# Mutations in a minibinder against 5-hydroxyisourate hydrolase

The target is 5-hydroxyisourate hydrolase from Paenibacillaceae.

Target sequence: MSGRLTTHVLDLSRGIPATGLTLQLWKLTDGISKLLCEEVTNNDGRLNAPLLEGREMEAGCYELLFMVGDYYRRADAKASADTQREMSFFLEQIPIRFHIESSMQHYHVPLLVAPGGYSTYRGS

Starting binder sequence: SSRAEELFALFDVLIELLKNIGKESIFEAVANFMKGDEEFKKGFLEYAKKNPTKYVDRILRYLQ

Backbone model:
Amino acid sequence: MSGRLTTHVLDLSRGIPATGLTLQLWKLTDGISKLLCEEVTNNDGRLNAPLLEGREMEAGCYELLFMVGDYYRRADAKASADTQREMSFFLEQIPIRFHIESSMQHYHVPLLVAPGGYSTYRGS
Amino acid sequence: SSRAEELFALFDVLIELLKNIGKESIFEAVANFMKGDEEFKKGFLEYAKKNPTKYVDRILRYLQ
């Protein structure tokens, strides 16, 4: 009887789910951050499994880090690997820090993102 | 006070982002995104009643 942590990413600039966007989940304890996992969004802009579920679902302070710069560089259809590394974006990484109060609750932390801005909220 | 007010603030920000992007396909994408989150969708429908702008109407068209 556990909650889950999930996300969903919409690419506002292209009007599609953000496919292939890398994100990291960190847990923060006493000012020290620990990487729990790194995942990549699927064709629906979601993950194939929750970021946390079952015994891994623990109360605490967490941070999702979305690698949006790498995503937008790949979205340029012409990019070679070397060319991609030379482009910079206003938003390279988007951290979203939040608190999980109860391991029994569902937490949905979506991202709507464009190169110049983003929005997040606690979803359902 | 609060959850509805939070969602309205989010929708104000979202609409401003959409104005700056300027692509028609974004309104359909946002609507499809809302269909996957019932609380967000319901909040937007309430927001739209109080903020009937052309940008909001475009999203509503795709929420059918």

All structures and binding outcomes here are in silico predictions from a model of the interface, not measurements.

## F33M/D37H

F33M/D37H, which alters the binder's second helix and the loop after it, scores below the starting design. A flexible thioether replaces an aromatic ring, and an imidazole replaces a carboxylate. Neither design is placed reliably on the target, so contacts cannot explain the decline. Neither mutation is kept.

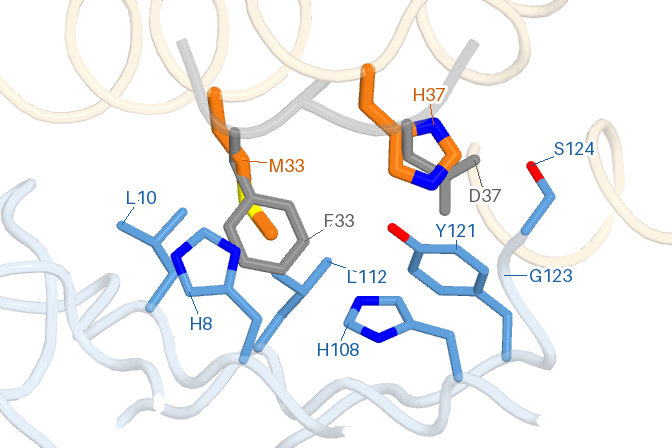
F33M/D37H, with old side chains in gray, new ones in orange, and target residues including His8, Leu112, Tyr121 and Ser124 in blue. Here and below, any dashes link polar atoms that lie close in one sampled model; the text counts only contacts that most of the models share.

## L10H/F33Y

With L10H in the first helix and F33Y in the second, the mutant comes out level with the starting design in the prediction. Both mutations add polarity at hydrophobic positions, but the binding arrangement remains uncertain. The starting design stays in place.

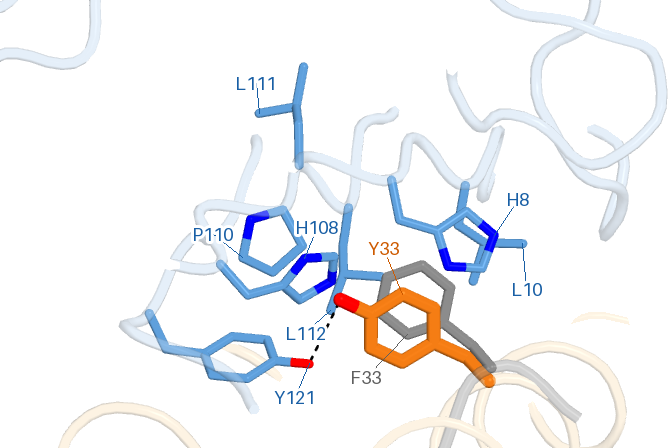
F33Y, shown with target residues including His8, Leu10, Pro110 and Leu112.

## L17P

L17P puts proline in the first helix and scores about the same as the starting design. Proline usually disrupts a helix, but with neither design docked convincingly, the tie says little about what this position tolerates. The mutation is not adopted.

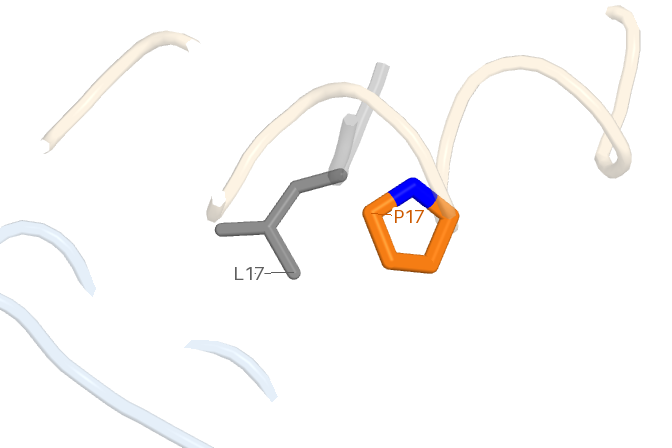
L17P, with the old binder laid onto the new pose and no target residue near enough to be drawn.

## I26W/F33L/D37S

I26W/F33L/D37S, spanning the second helix and the following loop, is less likely to bind than the starting design, by the model. It adds bulk at position 26, removes the ring at 33 and neutralizes 37. There is still no dependable pose from which to infer a cause, and the mutant is discarded.

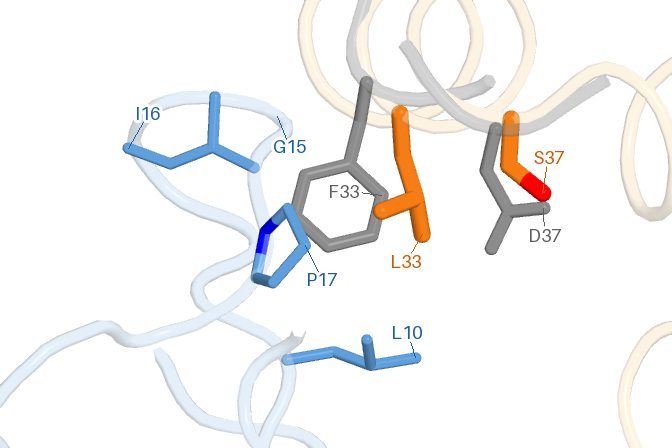
F33L and D37S with target Leu10, Gly15, Ile16 and Pro17, the old binder being laid onto the new pose.

## L7Y

L7Y, in the first helix, is expected to enhance affinity over the starting design. The binder now takes a defined position, in which its Tyr7 rests against target Tyr121 and hydrogen-bonds to the backbone of target Arg122. Tyrosine offers both a broad ring and a polar tip, which leucine lacks, and these plausibly help anchor the helix. This mutant becomes the best design so far.

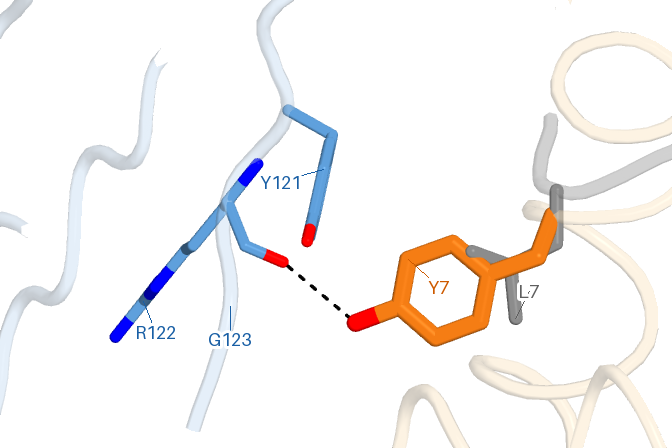
L7Y beside target Tyr121, Arg122 and Gly123.

## R3A/F40W

R3A/F40W, in the first and third helices, comes out behind the best design so far in the prediction. Binder Arg3 sits near the like charge of target Arg122 but also hydrogen-bonds to the backbone of target Gly123, while binder Phe40 lies against target Tyr121. The mutant has no reliable placement. Losing the hydrogen bond or fitting a larger ring may outweigh any relief of repulsion, and both mutations are dropped.

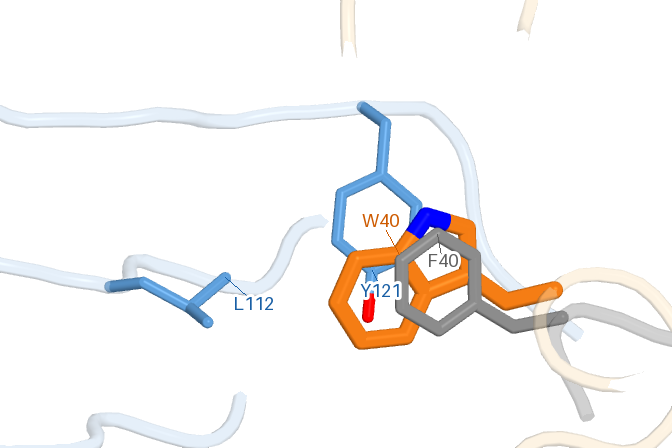
F40W with target Leu112 and Tyr121.

## L17F/D37Y

L17F in the first helix, together with D37Y in the loop before the third, scores far below the best design so far. Beforehand, binder Leu17 touches target Leu12, and binder Asp37 lies against target Gly123 and Ser124, hydrogen-bonding to the serine's backbone and side chain. Afterward the pose is uncertain. Either aromatic ring could crowd its site, and tyrosine may not reproduce the short carboxylate's bonds. Neither is retained.

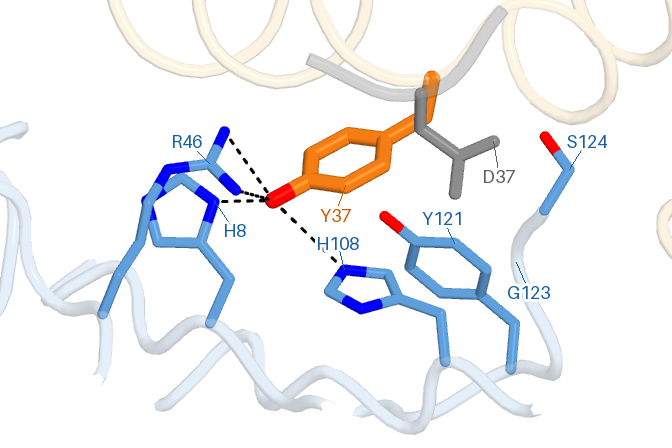
D37Y among target residues including His8, Tyr121, Gly123 and Ser124.

## I26S

With I26S in the second helix, the modelled interface improves. Binder Ile26 makes a hydrophobic contact with target Leu12, whereas Ser26 hydrogen-bonds to that residue's backbone. Binder Leu14, Leu17 and Ile21 gain contacts with target Leu12, Gly117 and Ser13, respectively, although binder Phe33 loses target Val9. The small polar side chain probably lets the binder settle closer to this target loop. I26S joins L7Y in the best design so far.

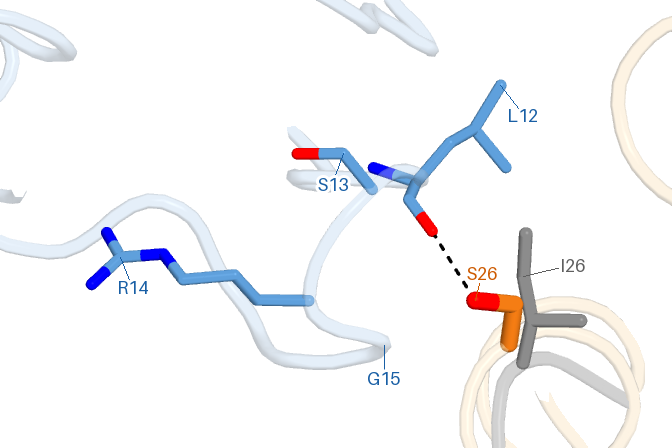
I26S beside target Leu12, Ser13, Arg14 and Gly15.

## L10R/L17I

L10R/L17I, both in the first helix, is far more likely to bind than the best design so far, by the model. Binder Leu10 contacts target Ser119 and Tyr121, while Arg10 instead meets target Thr120 and forms a backbone hydrogen bond with Ser119. Binder Ile17 keeps leucine's contacts with target Leu12, Gly117 and Tyr118.

Elsewhere, binder Leu14 and Phe40 reach target Leu112, and binder Glu39 reaches target Gly123. This suggests better seating of the helix along the target strand, though the gain cannot be assigned to either mutation alone. Both are carried forward.

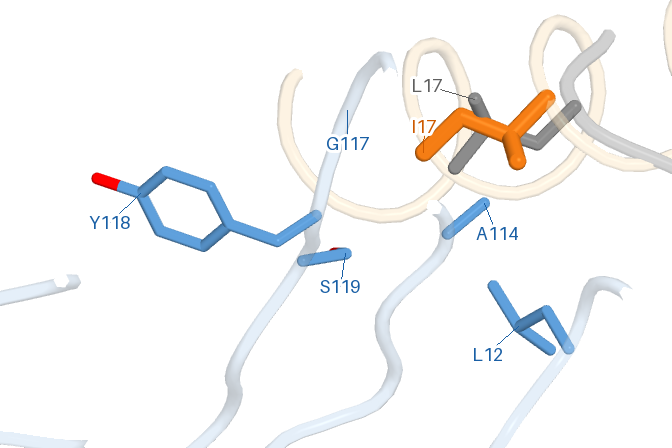
L17I with target Leu12, Ala114, Gly117, Tyr118 and Ser119.

## R10A/S25R

R10A in the first helix and S25R in the second together come out ahead in the prediction. Binder Ala10 gives up target Thr120 but keeps the backbone hydrogen bond to target Ser119, which evidently needs no arginine. Binder Ser25 only grazes target Arg14 and Gly15, whereas Arg25 hydrogen-bonds to the backbone of both and lies against Gly15.

Arginine's long reach and donor groups suit exposed backbone carbonyls. That may offset the contacts that binder Glu38, Glu39 and Phe40 lose with target Ser124, Gly123 and Leu112, respectively. The double mutant becomes the best design so far.

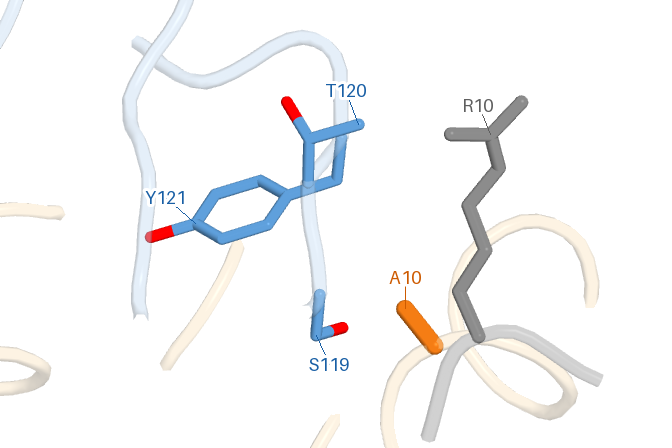
R10A beside target Ser119, Thr120 and Tyr121.

## E39D

E39D, in the third helix, leaves predicted binding essentially unchanged. Like glutamate, binder Asp39 touches target Ser124 and makes a backbone hydrogen bond to it. A main-chain interaction is probably indifferent to a slightly shorter side chain of the same charge. The best design so far keeps Glu39.

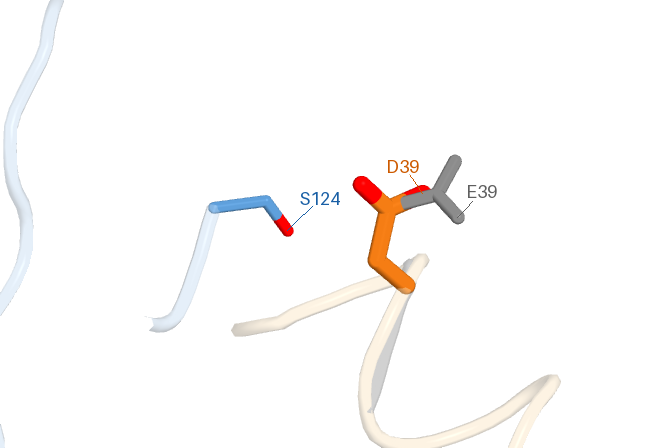
E39D next to target Ser124.

## Y7F/L14M

The first-helix mutant Y7F/L14M scores on a par with the best design so far. Binder Phe7 still meets target Tyr121 but loses the hydrogen bond to target Arg122, and binder Met14 keeps target Leu112 but not Leu12. Binder Asp37 gains a hydrogen bond to Tyr121, while some contacts with target Gly15 and Ser124 disappear. The hydroxyl at position 7 thus seems dispensable here, although compensation is possible. The mutant is not adopted.

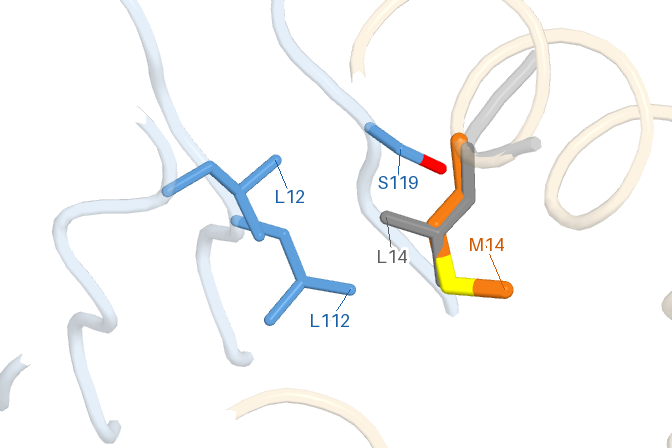
L14M with target Leu12, Leu112 and Ser119.

## Y7E

Y7E, in the first helix, is expected to reduce affinity. Binder Glu7 touches and hydrogen-bonds to target Tyr121, but no longer bonds to the backbone of target Arg122. New contacts from binder Phe11, Glu38 and Glu39 do not make up the difference. Since tyrosine scores above leucine and phenylalanine appears tolerated, the missing aromatic ring is the likeliest cause. Tyr7 stays.

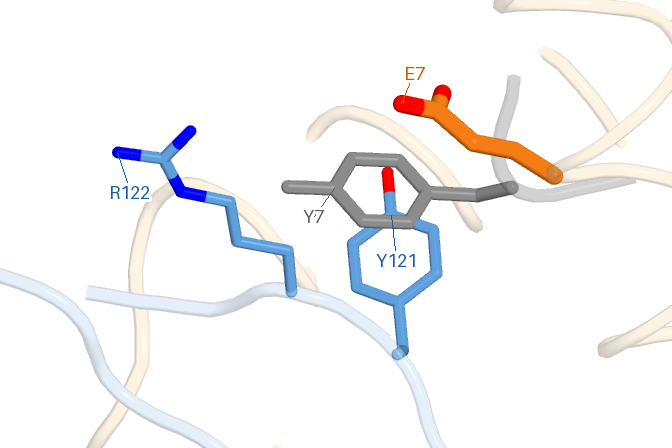
Y7E beside target Tyr121 and Arg122.

## Y7W/I17T

With Y7W/I17T, both in the first helix, the modelled interface deteriorates sharply. Binder Trp7 preserves tyrosine's contacts with target Tyr121 and Arg122. Binder Thr17, however, only brushes target Leu12 and Ala114, where Ile17 fits against Leu12, Gly117 and Tyr118. Binder Glu39 also loses its backbone bond to target Ser124. The contacts point to the smaller, polar threonine, though a cost from tryptophan cannot be excluded. Both mutations are discarded.

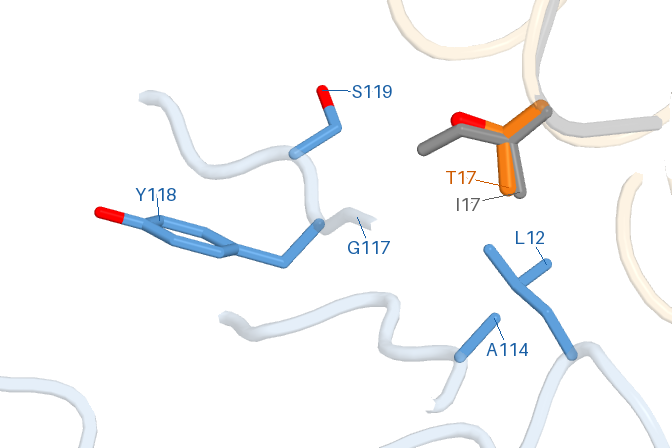
I17T with target Leu12, Ala114, Gly117, Tyr118 and Ser119.

## I21V/K23M

I21V/K23M, at the end of the first helix and in the adjoining loop, scores below the best design so far. Binder Val21 retains isoleucine's contacts with target Leu12 and Ser13. Binder Lys23 hydrogen-bonds to the Ser13 backbone, whereas Met23, which has no side-chain donor, scarcely reaches that residue. The lost bond is a plausible cause, though valine's smaller surface may contribute. Neither mutation is kept.

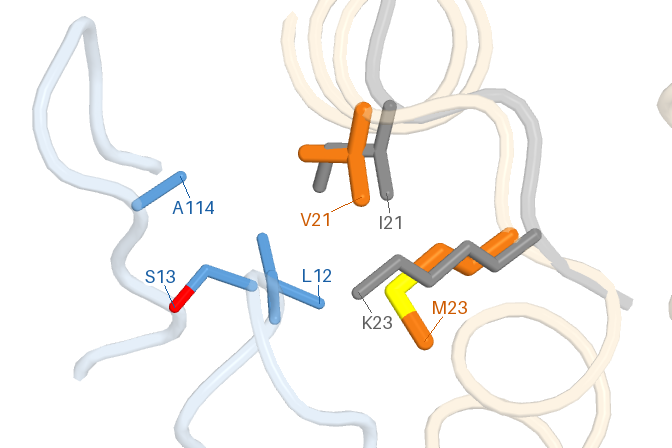
I21V/K23M near target Leu12, Ser13 and Ala114.

## R25L

R25L, in the second helix, makes the design far less likely to bind, by the model. Leucine cannot replace the hydrogen bonds from binder Arg25 to the backbone of target Arg14 and Gly15, and the binder is no longer placed with confidence. This single mutation suggests that the site suits a polar side chain much better than a hydrophobic one, consistent with the defined pose that serine also allows. Arg25 is retained.

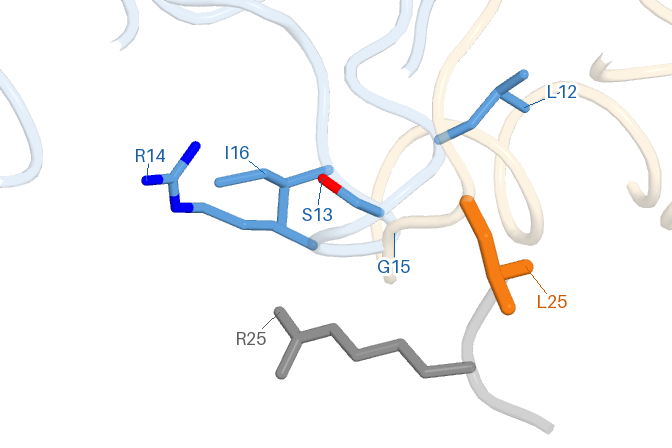
R25L laid onto the earlier design's pose, with target residues Leu12 through Ile16.

## F11L/N20A/E39D

F11L/N20A/E39D, affecting the first and third helices, scores above the best design so far. Binder positions 11 and 20 make no persistent target contact before or after, and Asp39 keeps glutamate's interactions with target Ser124. Binder Glu38 regains its backbone bond to Ser124, while Arg25 loses its bond to target Arg14.

Because E39D alone is neutral, the gain probably involves F11L, N20A or the combination. Alanine favors helices more than asparagine does, but the contacts do not clearly explain the result. All three mutations are carried forward.

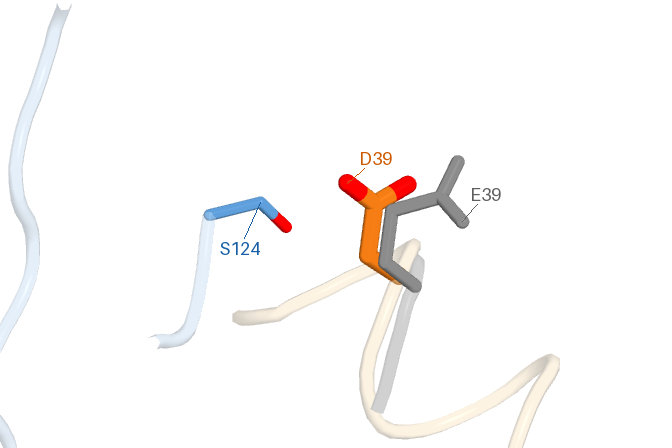
E39D in the triple mutant, with target Ser124.

## V13N/F33H

V13N/F33H, in the first and second helices, comes out behind in the prediction. Binder Val13 hardly meets the target, while Asn13 hydrogen-bonds to the backbone of target Tyr118. Binder His33 gains hydrogen bonds to target His8 and Tyr121 and keeps phenylalanine's packing with His8, Pro110 and Leu112, but loses target Leu10. Burying polar groups may cost more than the new bonds return, and asparagine may also weaken the helix. The mutant is set aside.

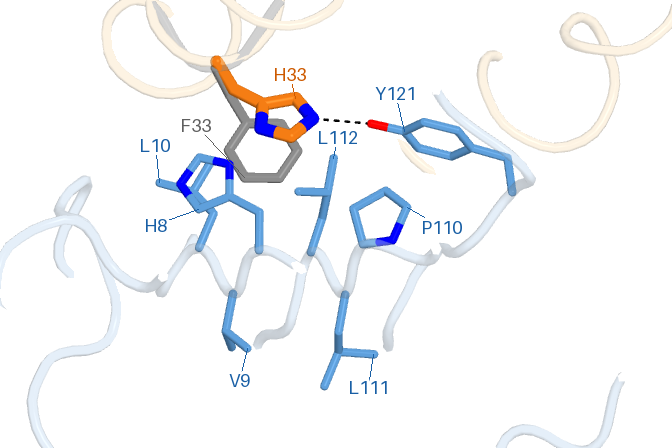
F33H among target residues including His8, Leu10, Pro110, Leu112 and Tyr121.

## A10G

A10G, in the first helix, is expected to reduce affinity relative to the best design so far. In that design, binder Ala10 both makes a backbone hydrogen bond to target Ser119 and touches target Tyr121. Gly10 keeps only the bond. Loss of the methyl contact and glycine's greater flexibility within a helix are both plausible causes. Ala10 remains.

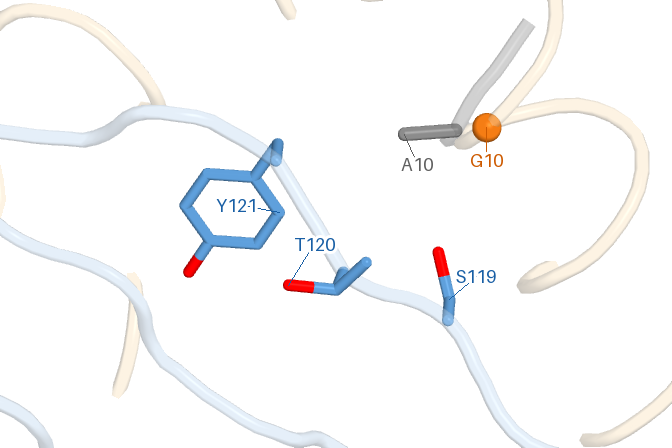
A10G beside target Ser119, Thr120 and Tyr121.

## The resulting design and the target's preferences

The best design overall is the one produced by F11L/N20A/E39D. It differs from the start by L7Y/L10A/F11L/L17I/N20A/S25R/I26S/E39D, scores far above it, and has a confidently predicted interface.

Final binder sequence: SSRAEEYFAALDVLIEILKAIGKERSFEAVANFMKGDEDFKKGFLEYAKKNPTKYVDRILRYLQ

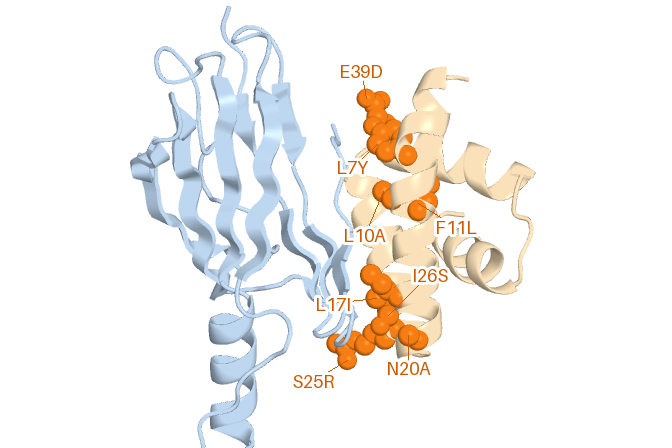
The whole final complex, with the target in pale blue, the binder in pale orange and side chains that differ from the start as orange spheres.

Along the binder's first helix, the predictions favor an aromatic ring at position 7 against target Tyr121, with tyrosine best supported. Alanine suits position 10, where the backbone bonds to target Ser119, though arginine is also accommodated. Aliphatic residues at 14, 17 and 21 cover target Leu12 and the nearby surface. Binder Ala29, Phe33 and Phe40 extend the packing, with Phe33 against target His8, Leu10, Pro110 and Leu112, although no single mutation tests these three.

Around this hydrophobic center, the predictions favor polar residues facing the target's backbone: lysine at 23 by target Ser13, arginine at 25 by target Gly15, and a small serine at 26 by target Leu12. Binder Asp37 and the backbone at 38 and 39 hold target Ser124, with either acidic residue serving at 39.

Single mutations argue against leucine or glutamate at 7, glycine at 10, leucine at 25 and isoleucine at 26. With less certainty, because they occur only in combinations, the predictions also disfavor threonine or phenylalanine at 17, methionine at 23, histidine at 33, tyrosine at 37 and tryptophan at 40. Added hydrogen bonds do not by themselves improve predicted binding when they come at the expense of aromatic packing.